Designing a minibinder against a Sphaeroforma arctica lipocalin-family protein

The surface covered by the binder consisted of a short helix bearing leucines and lysines, a neighbouring loop with a phenylalanine, and nearby strand and loop residues offering polar groups. It belonged to the lipocalin/cytosolic fatty-acid binding domain-containing protein of Sphaeroforma arctica JP610. Every structure and binding outcome described here was computed rather than measured.

Target sequence: MPQDISNLTQCHKISAISHNATRYQQSHTMPQDIRNLDCFKGRWVLDKNNSEGVEPLLKDGGVNYLKRKTLCALTIDLELQVACEGEDKVTVTEVQYTSFVNMINKMELGMNNEFLGWTDYHDDAFSVYCKKQAKWDAATGRLCMHAISVKKHEGDYDWTEERWVENGKLHWLTTQNYKGKITTNHRIFVQKA

Starting binder, 63 residues: MSESSSDSVAAMKRKIVRALGDDDPSDEDLDALIELFFRARRGFSREEASELFRFFLSKLDEQ

A model of the two together, with the target as the first chain:
């Protein structure tokens, strides 16, 4: 029975796949098995009727009214690209197709529910320098990202983002801690026809 | 008219500064600027659009 979204975490399938490297000279040269992430493939369109708007997240994170109004006017399609680069390196590329400009961010993906390291990032919405990391949590079937502010705003912002696919819909849950204030935002995307 | 179109990045930056430069813009003025941005996007290269977007956001941060 295929585990499309909620069951990507079944260890016996992952274990069987990695153990099924039957090429005797290739048993330790196999790239990371990223087939569990195939459910994220394609382009995803925001389901506005079933998504929370982002204005409260921006407001609670200190974004002024005029900037919130501007950012909330954007439309966003989402694409997630996961690839093996070399023997042991897995990357995730996040593409946000907005009504004005496309934003692209690429990070190394920790495949064993462990973050591998930080990537420098500037968040234009919140106007903060950050560092960001990504991992795959096979037990929950969630693609996880974590960002914290650095430099001028060190200690002010902490974001965690979880993405999963359930019943053919991509879920994006953001938890923001801004100076102790916790705000969540849940967006839902449907596959683009 | 057409001259502002040929220097569209610089002209757009001037429009942004003018619209935001005195006091807080009215909601109507901001709506018109946002609409101008979205209507004009086809006239910009990817690099130009990114530059303008970051410039616009930076000016909003100053408000």
């Amino acid at each position: 029975m295929p585990q499309d979204i909620s069951n990507l975490t079944q260890c016996h399938k992952i274990s069987a796949i990695s153990h099924n490297a039957t090429r005797y000279q290739q048993s330790h040269t196999m790239p990371q098995d990223i087939r569990n992430l195939d459910c994220f493939k394609g382009r995803w369109v925001l389901d506005k009727n079933n998504s929370e708007g982002v204005e409260p997240l921006l407001k609670d994170g200190g974004v002024n009214y005029l900037k919130r109004k501007t950012l909330c006017a954007l439309t966003i399609d989402l694409e997630l690209q996961v690839a093996c680069e070399g023997e042991d390196k897995v990357t995730v590329t996040e593409v946000q197709y907005t009504s004005f400009v496309n934003m692209i961010n690429k990070m190394e993906l920790g495949m064993n529910n462990e973050f591998l390291g930080w990537t420098d990032y500037h968040d234009d919405a919140f106007s903060v320098y950050c560092k960001k990391q990504a991992k795959w949590d096979a037990a929950t079937g969630r693609l996880c990202m974590h960002a914290i502010s650095v430099k001028k705003h060190e200690g002010d912002y902490d974001w965690t983002e979880e993405r999963w696919v359930e019943n053919g819909k991509l879920h994006w849950l953001t938890t923001q801690n801004y100076k102790g204030k916790i705000t969540t935002n849940h967006r839902i995307f449907v596959q683009k026809a | 008219m057409s001259e502002s179109s040929s220097d569209s990045v610089a002209a757009m930056k001037r429009k942004i500064v003018r619209a935001l430069g005195d006091d807080d813009p009215s909601d109507e003025d901001l709506d018109a600027l946002i609409e101008l941005f979205f209507r004009a996007r086809r006239g910009f290269s990817r690099e130009e659009a990114s530059e303008l977007f970051r410039f616009f956001l930076s000016k909003l941060d100053e408000q």

The binder met the target mainly through its second and third helices. Binder L30, I34, F56, L57 and L60 lay against the target helix, while binder F37, F38, R41, A49 and F53 gathered around target F100. Salt bridges joined binder D31, R54 and D61 to target K69, D124 and K67, respectively. Each round was compared with the baseline, the best design up to that point.

Round 1 tested F56T in helix 3, and the predicted binding outlook was strongly negative. The phenylalanine had rested against target T70, whereas threonine made no lasting contact, and binder D27 also stopped packing against target Y65. The shorter side chain probably could not reach across the interface. F56 was retained.

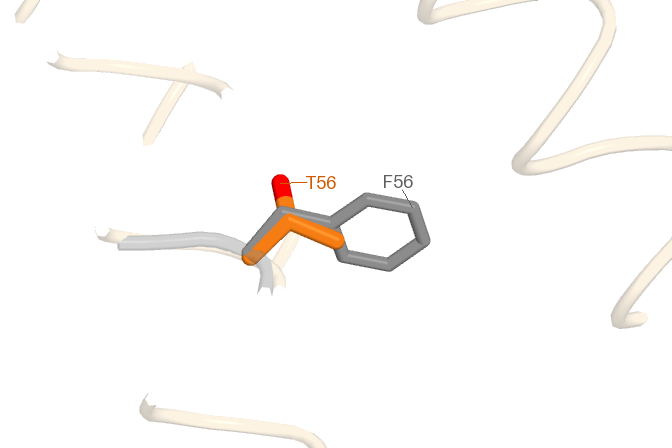
F56T with the old binder laid onto the new pose, the old side chain gray and the new one orange; target residues, otherwise blue, are too distant to be drawn. Only one of the repeated predictions is pictured each time, with dashes for its possible hydrogen bonds; only those that persist from model to model count as bonds in the text.

Round 2 introduced L57D in helix 3, and predicted affinity sank far below the baseline. The leucine had fitted against target K67, L71 and D124, but the variant could not be placed reliably on the target. Aspartate plausibly removed nonpolar packing while bringing a negative charge close to target D124. The mutation was dropped.

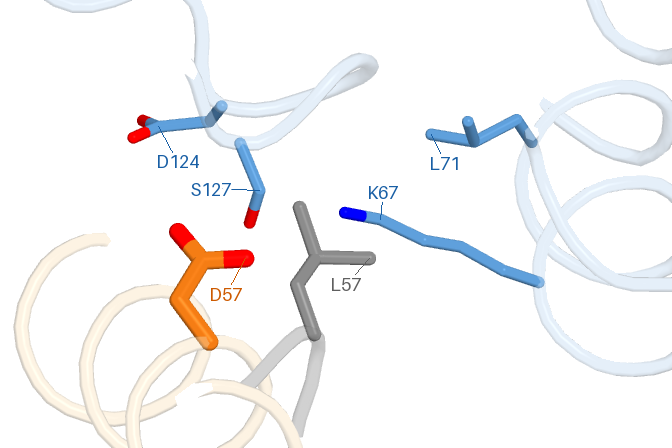
L57D, with the variant laid onto the earlier design's pose, beside target K67, L71, D124 and S127.

In round 3 the binder took on F37Y in helix 2, and its engagement with the target was expected to be greatly impaired. Either ring contacted target F100. Elsewhere, binder R46 gained a hydrogen bond to target N102, but binder D27 lost its hydrogen bond to target Y65, and binder L30 and L60 lost contact with target K69 and T70, respectively. The added hydroxyl may have suited the nonpolar site poorly and shifted the binder. F37 stayed.

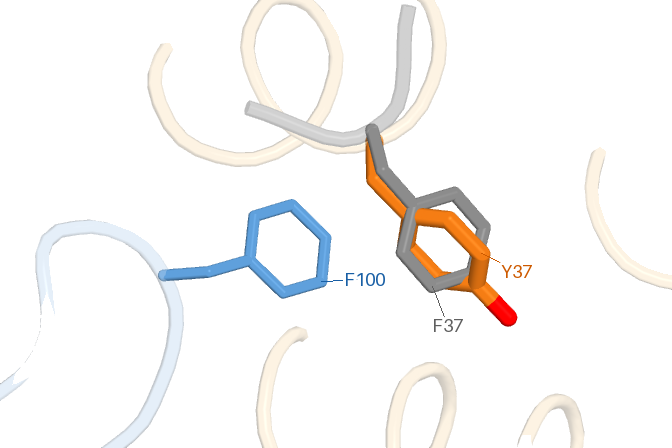
F37Y beside target F100.

Against the baseline, D61Y in round 4 was predicted to make a much poorer binder. This helix 3 aspartate had packed against target K67, formed a salt bridge with it and hydrogen-bonded to target S127. With tyrosine, no dependable bound arrangement emerged. Losing the charge that complemented the lysine was a likely cause, and the baseline stood.

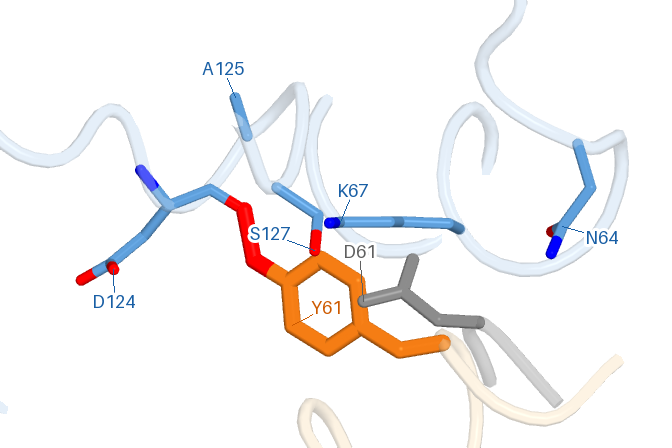
D61Y among target N64, K67, D124, A125 and S127.

The computed outcome of round 5, F56K, was a severely destabilized complex. The helix 3 ring had covered target T70, while the lysine variant had no trustworthy position on the target. Together with the threonine result, this suggested that length alone was insufficient and that a broad nonpolar side chain mattered. The mutation was discarded.

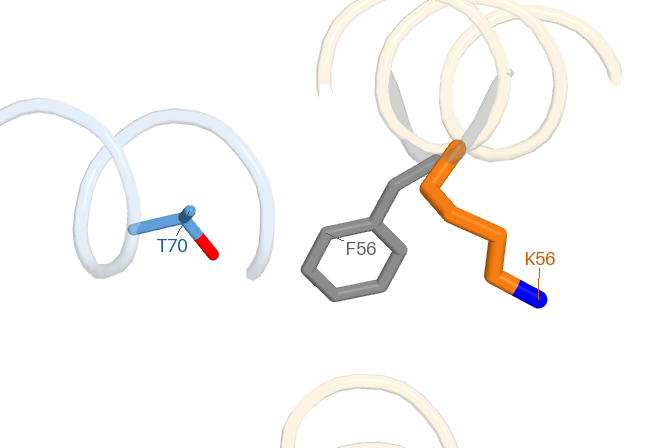
F56K beside target T70.

Round 6 brought Q63D, which was predicted to leave the binder less able to bind. Glutamine, in the binder's terminal loop, had leaned on target L66, whereas aspartate only grazed target N64. A shorter, charged side chain was presumably a poorer cover for the leucine. Q63 was kept.

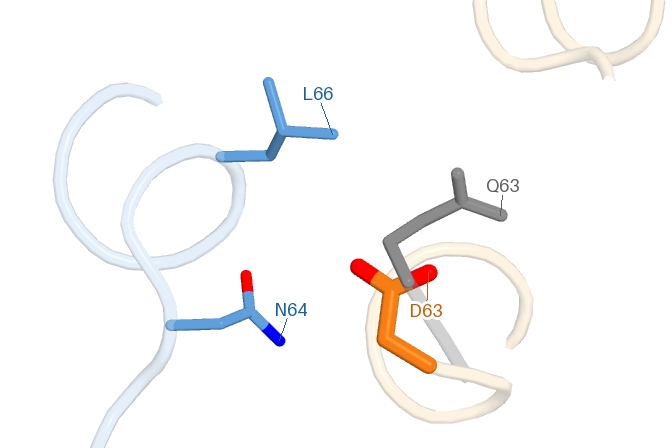
Q63D near target N64 and L66.

For R41S in round 7, the modelled binding outlook was negative. Both residues touched target F100 from helix 2, although the variant lost the packing of binder D27 against target Y65. Arginine's long side chain probably offered the aromatic ring more surface than serine could. The baseline did not change.

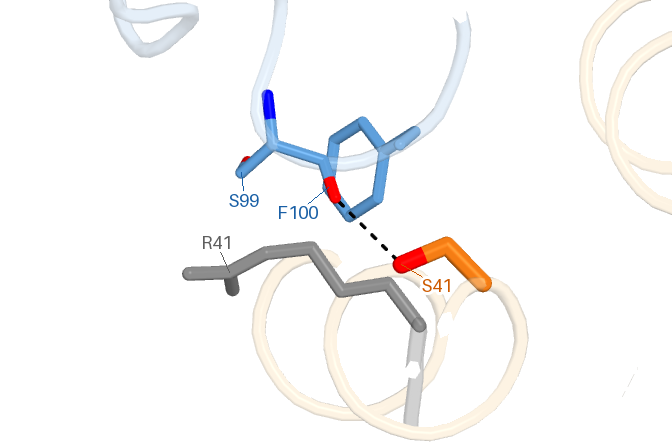
R41S near target S99 and F100.

With L57K in round 8, computed affinity fell far below the baseline. In place of leucine's fit against target K67, L71 and D124, there was no credible bound structure. Charges of both signs had now fared badly at this helix 3 position, which pointed to a need for nonpolar packing even with charged target residues close by. L57 remained.

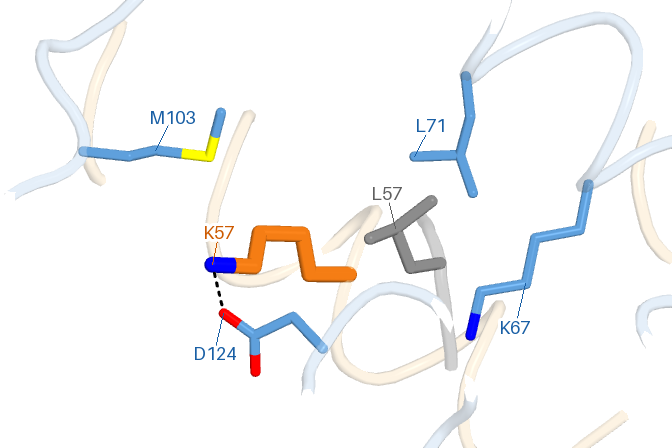
L57K among target K67, L71, M103 and D124.

When round 9 gave the binder F53N, predicted engagement was badly impaired. From helix 3, phenylalanine had reached target L74, F100 and V101. Asparagine kept F100 and V101 but lost L74, so the small polar amide apparently could not span this hydrophobic patch. It was not carried forward.

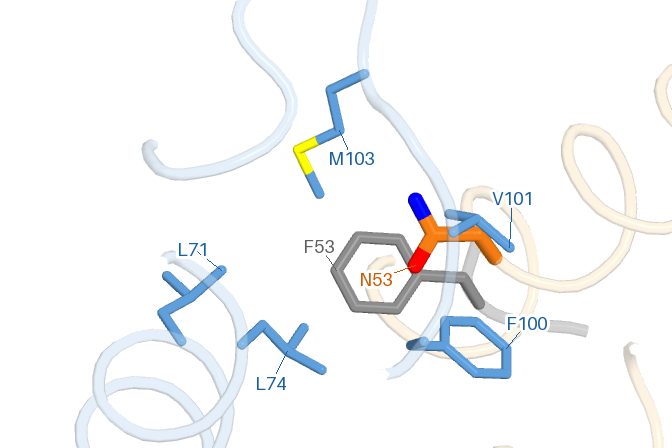
F53N with target L71, L74, F100, V101 and M103.

Round 10 tried D61M, predicted to give a far poorer binder than the baseline. Methionine could not reproduce aspartate's salt bridge to target K67 and was a weak hydrogen-bond partner for target S127, and the variant's placement was uncertain. The similar results with a flexible chain and an aromatic ring implicated the missing carboxylate. D61 stayed.

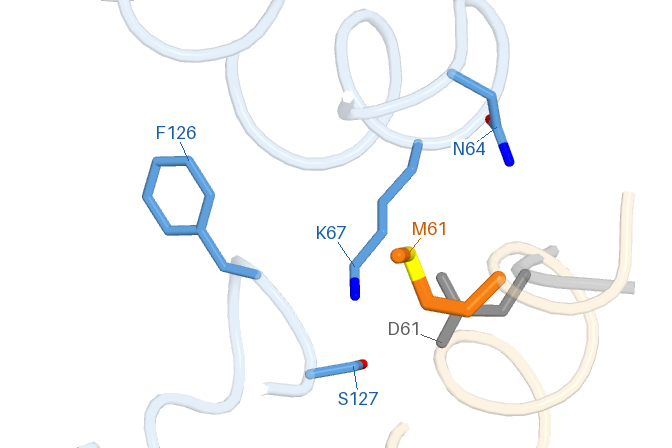
D61M among target N64, K67, F126 and S127.

The modelled outcome of round 11, R46Q in helix 3, was a more stable complex. Arginine had made no persistent contact, whereas glutamine lay against target N102 and hydrogen-bonded to its backbone. Binder D24 also gained contact with target L66, and binder F38 with target S99. The shorter, neutral amide seemed well matched to an available backbone group on the target strand. The R46Q design became the baseline.

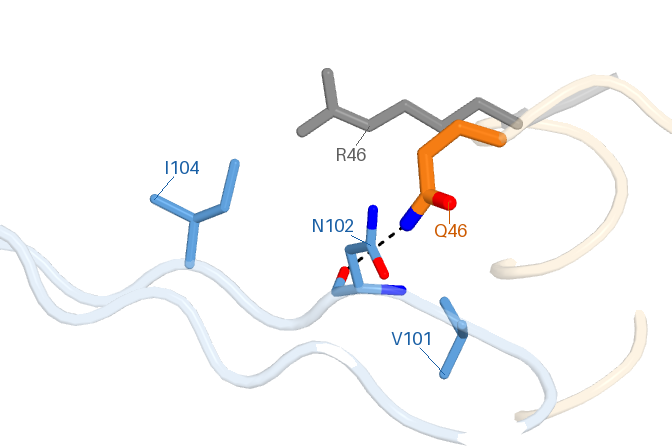
R46Q beside target V101, N102 and I104.

Round 12 added M12Y, which was expected to leave the binder about as able to bind as before. Neither side chain on helix 1 engaged the target consistently. Binder L52 picked up target F100 while binder D24 let go of target L66, with no evident net benefit. The baseline kept R46Q alone.

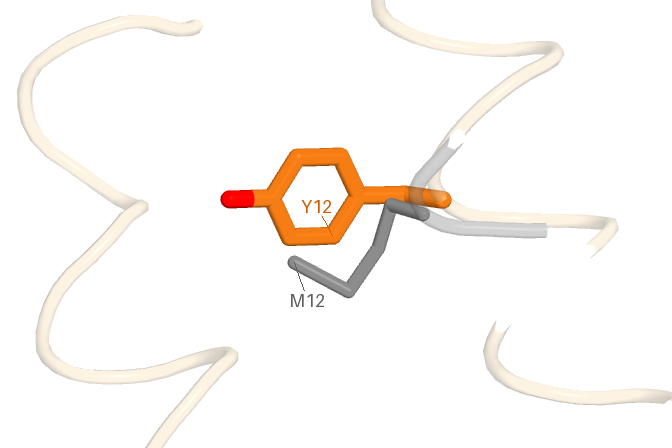
M12Y, with no target residue close enough to be drawn.

For F38Q in round 13, the predicted binding outlook was roughly neutral. The helix 2 phenylalanine had contacted target A73, L74, S99 and F100. Glutamine retained only S99 but formed a hydrogen bond to it, and binder D24 again lost target L66. The new polar interaction may have offset the lost packing. The mutation was not adopted.

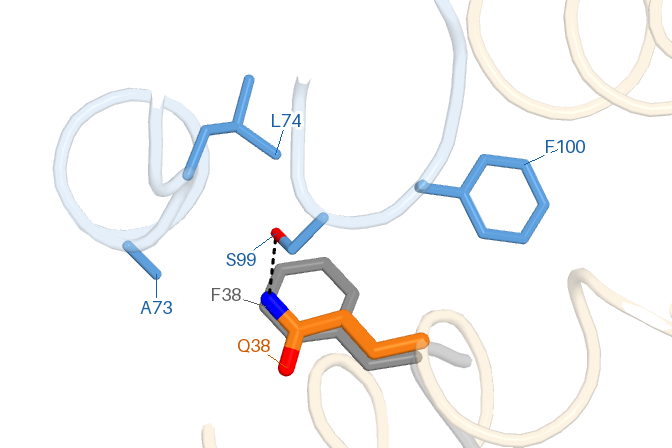
F38Q among target A73, L74, S99 and F100.

With F37M in round 14, predicted affinity rose above the baseline. Methionine on helix 2 sat against target F100, as phenylalanine had. Binder L52 gained target F100 and binder D24 lost target L66, but that same exchange had accompanied the neutral M12Y, so the contacts did not explain the gain. A flexible nonpolar chain possibly fitted around the target ring better than phenylalanine or tyrosine. R46Q+F37M became the baseline.

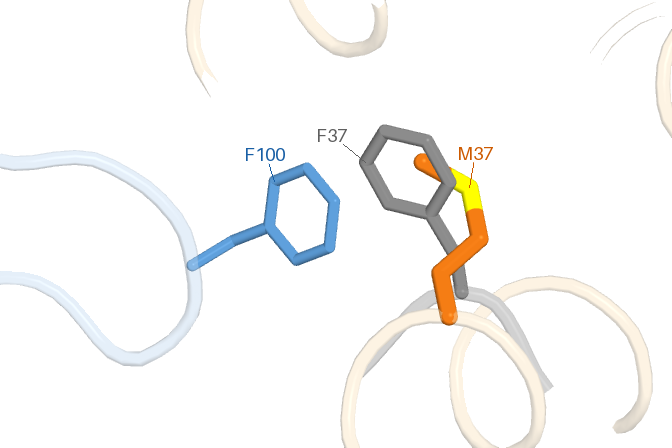
F37M beside target F100.

Round 15 applied M12Y to this new baseline and was predicted to leave binding essentially unchanged. Again, neither methionine nor tyrosine held a steady contact, consistent with this helix 1 position lying outside the interface. M12 was retained.

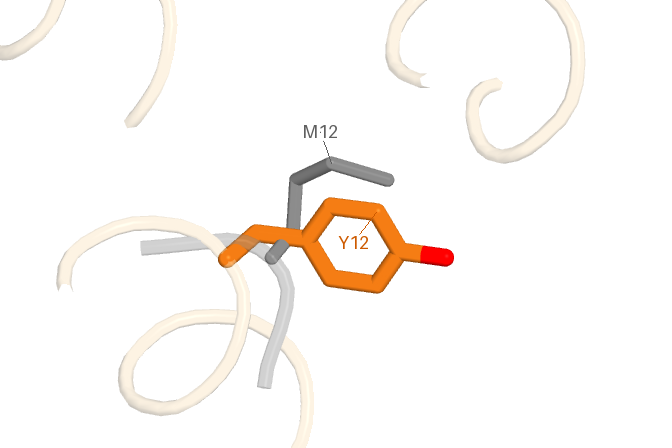
M12Y in the R46Q+F37M binder, with no target residue near enough to be shown.

The best design overall carried R46Q+F37M. Its predicted binding was far better than that of the start, and its interface was modelled with confidence.

Final sequence: MSESSSDSVAAMKRKIVRALGDDDPSDEDLDALIELMFRARRGFSQEEASELFRFFLSKLDEQ

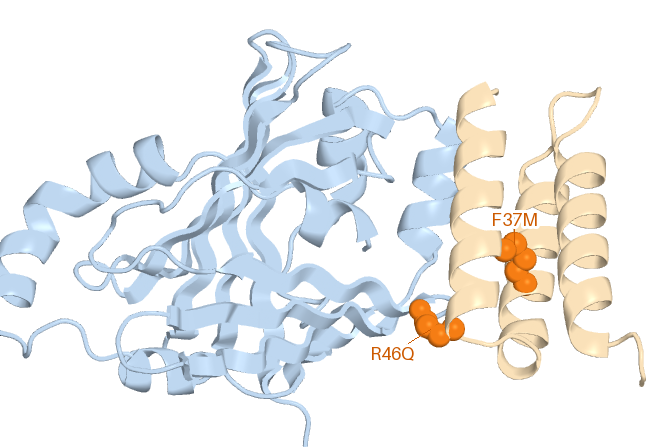
The whole final complex, with the target pale blue, the binder pale orange and the changed side chains, M37 and Q46, as orange spheres.

Taken together, the predictions favored a binder that covered the target helix and target F100 with nonpolar side chains. Binder F56 against target T70, binder L57 against target K67 and L71, and binder F53 across target L74, F100 and V101 appeared to carry much of the interface. Beside target F100, methionine was preferred at binder position 37 and the long arginine at 41, while position 38 accepted either phenylalanine or a hydrogen-bonding glutamine.

Around that core, the predictions favored specific polar partners: binder D61 for target K67 and S127, and binder Q46 for the backbone of target N102, with binder Q63 left to cover target L66. They disfavored small polar or charged replacements in the core formed by binder positions 53, 56 and 57, tyrosine at 37, serine at 41, aspartate at 63, and loss of the carboxylate at 61.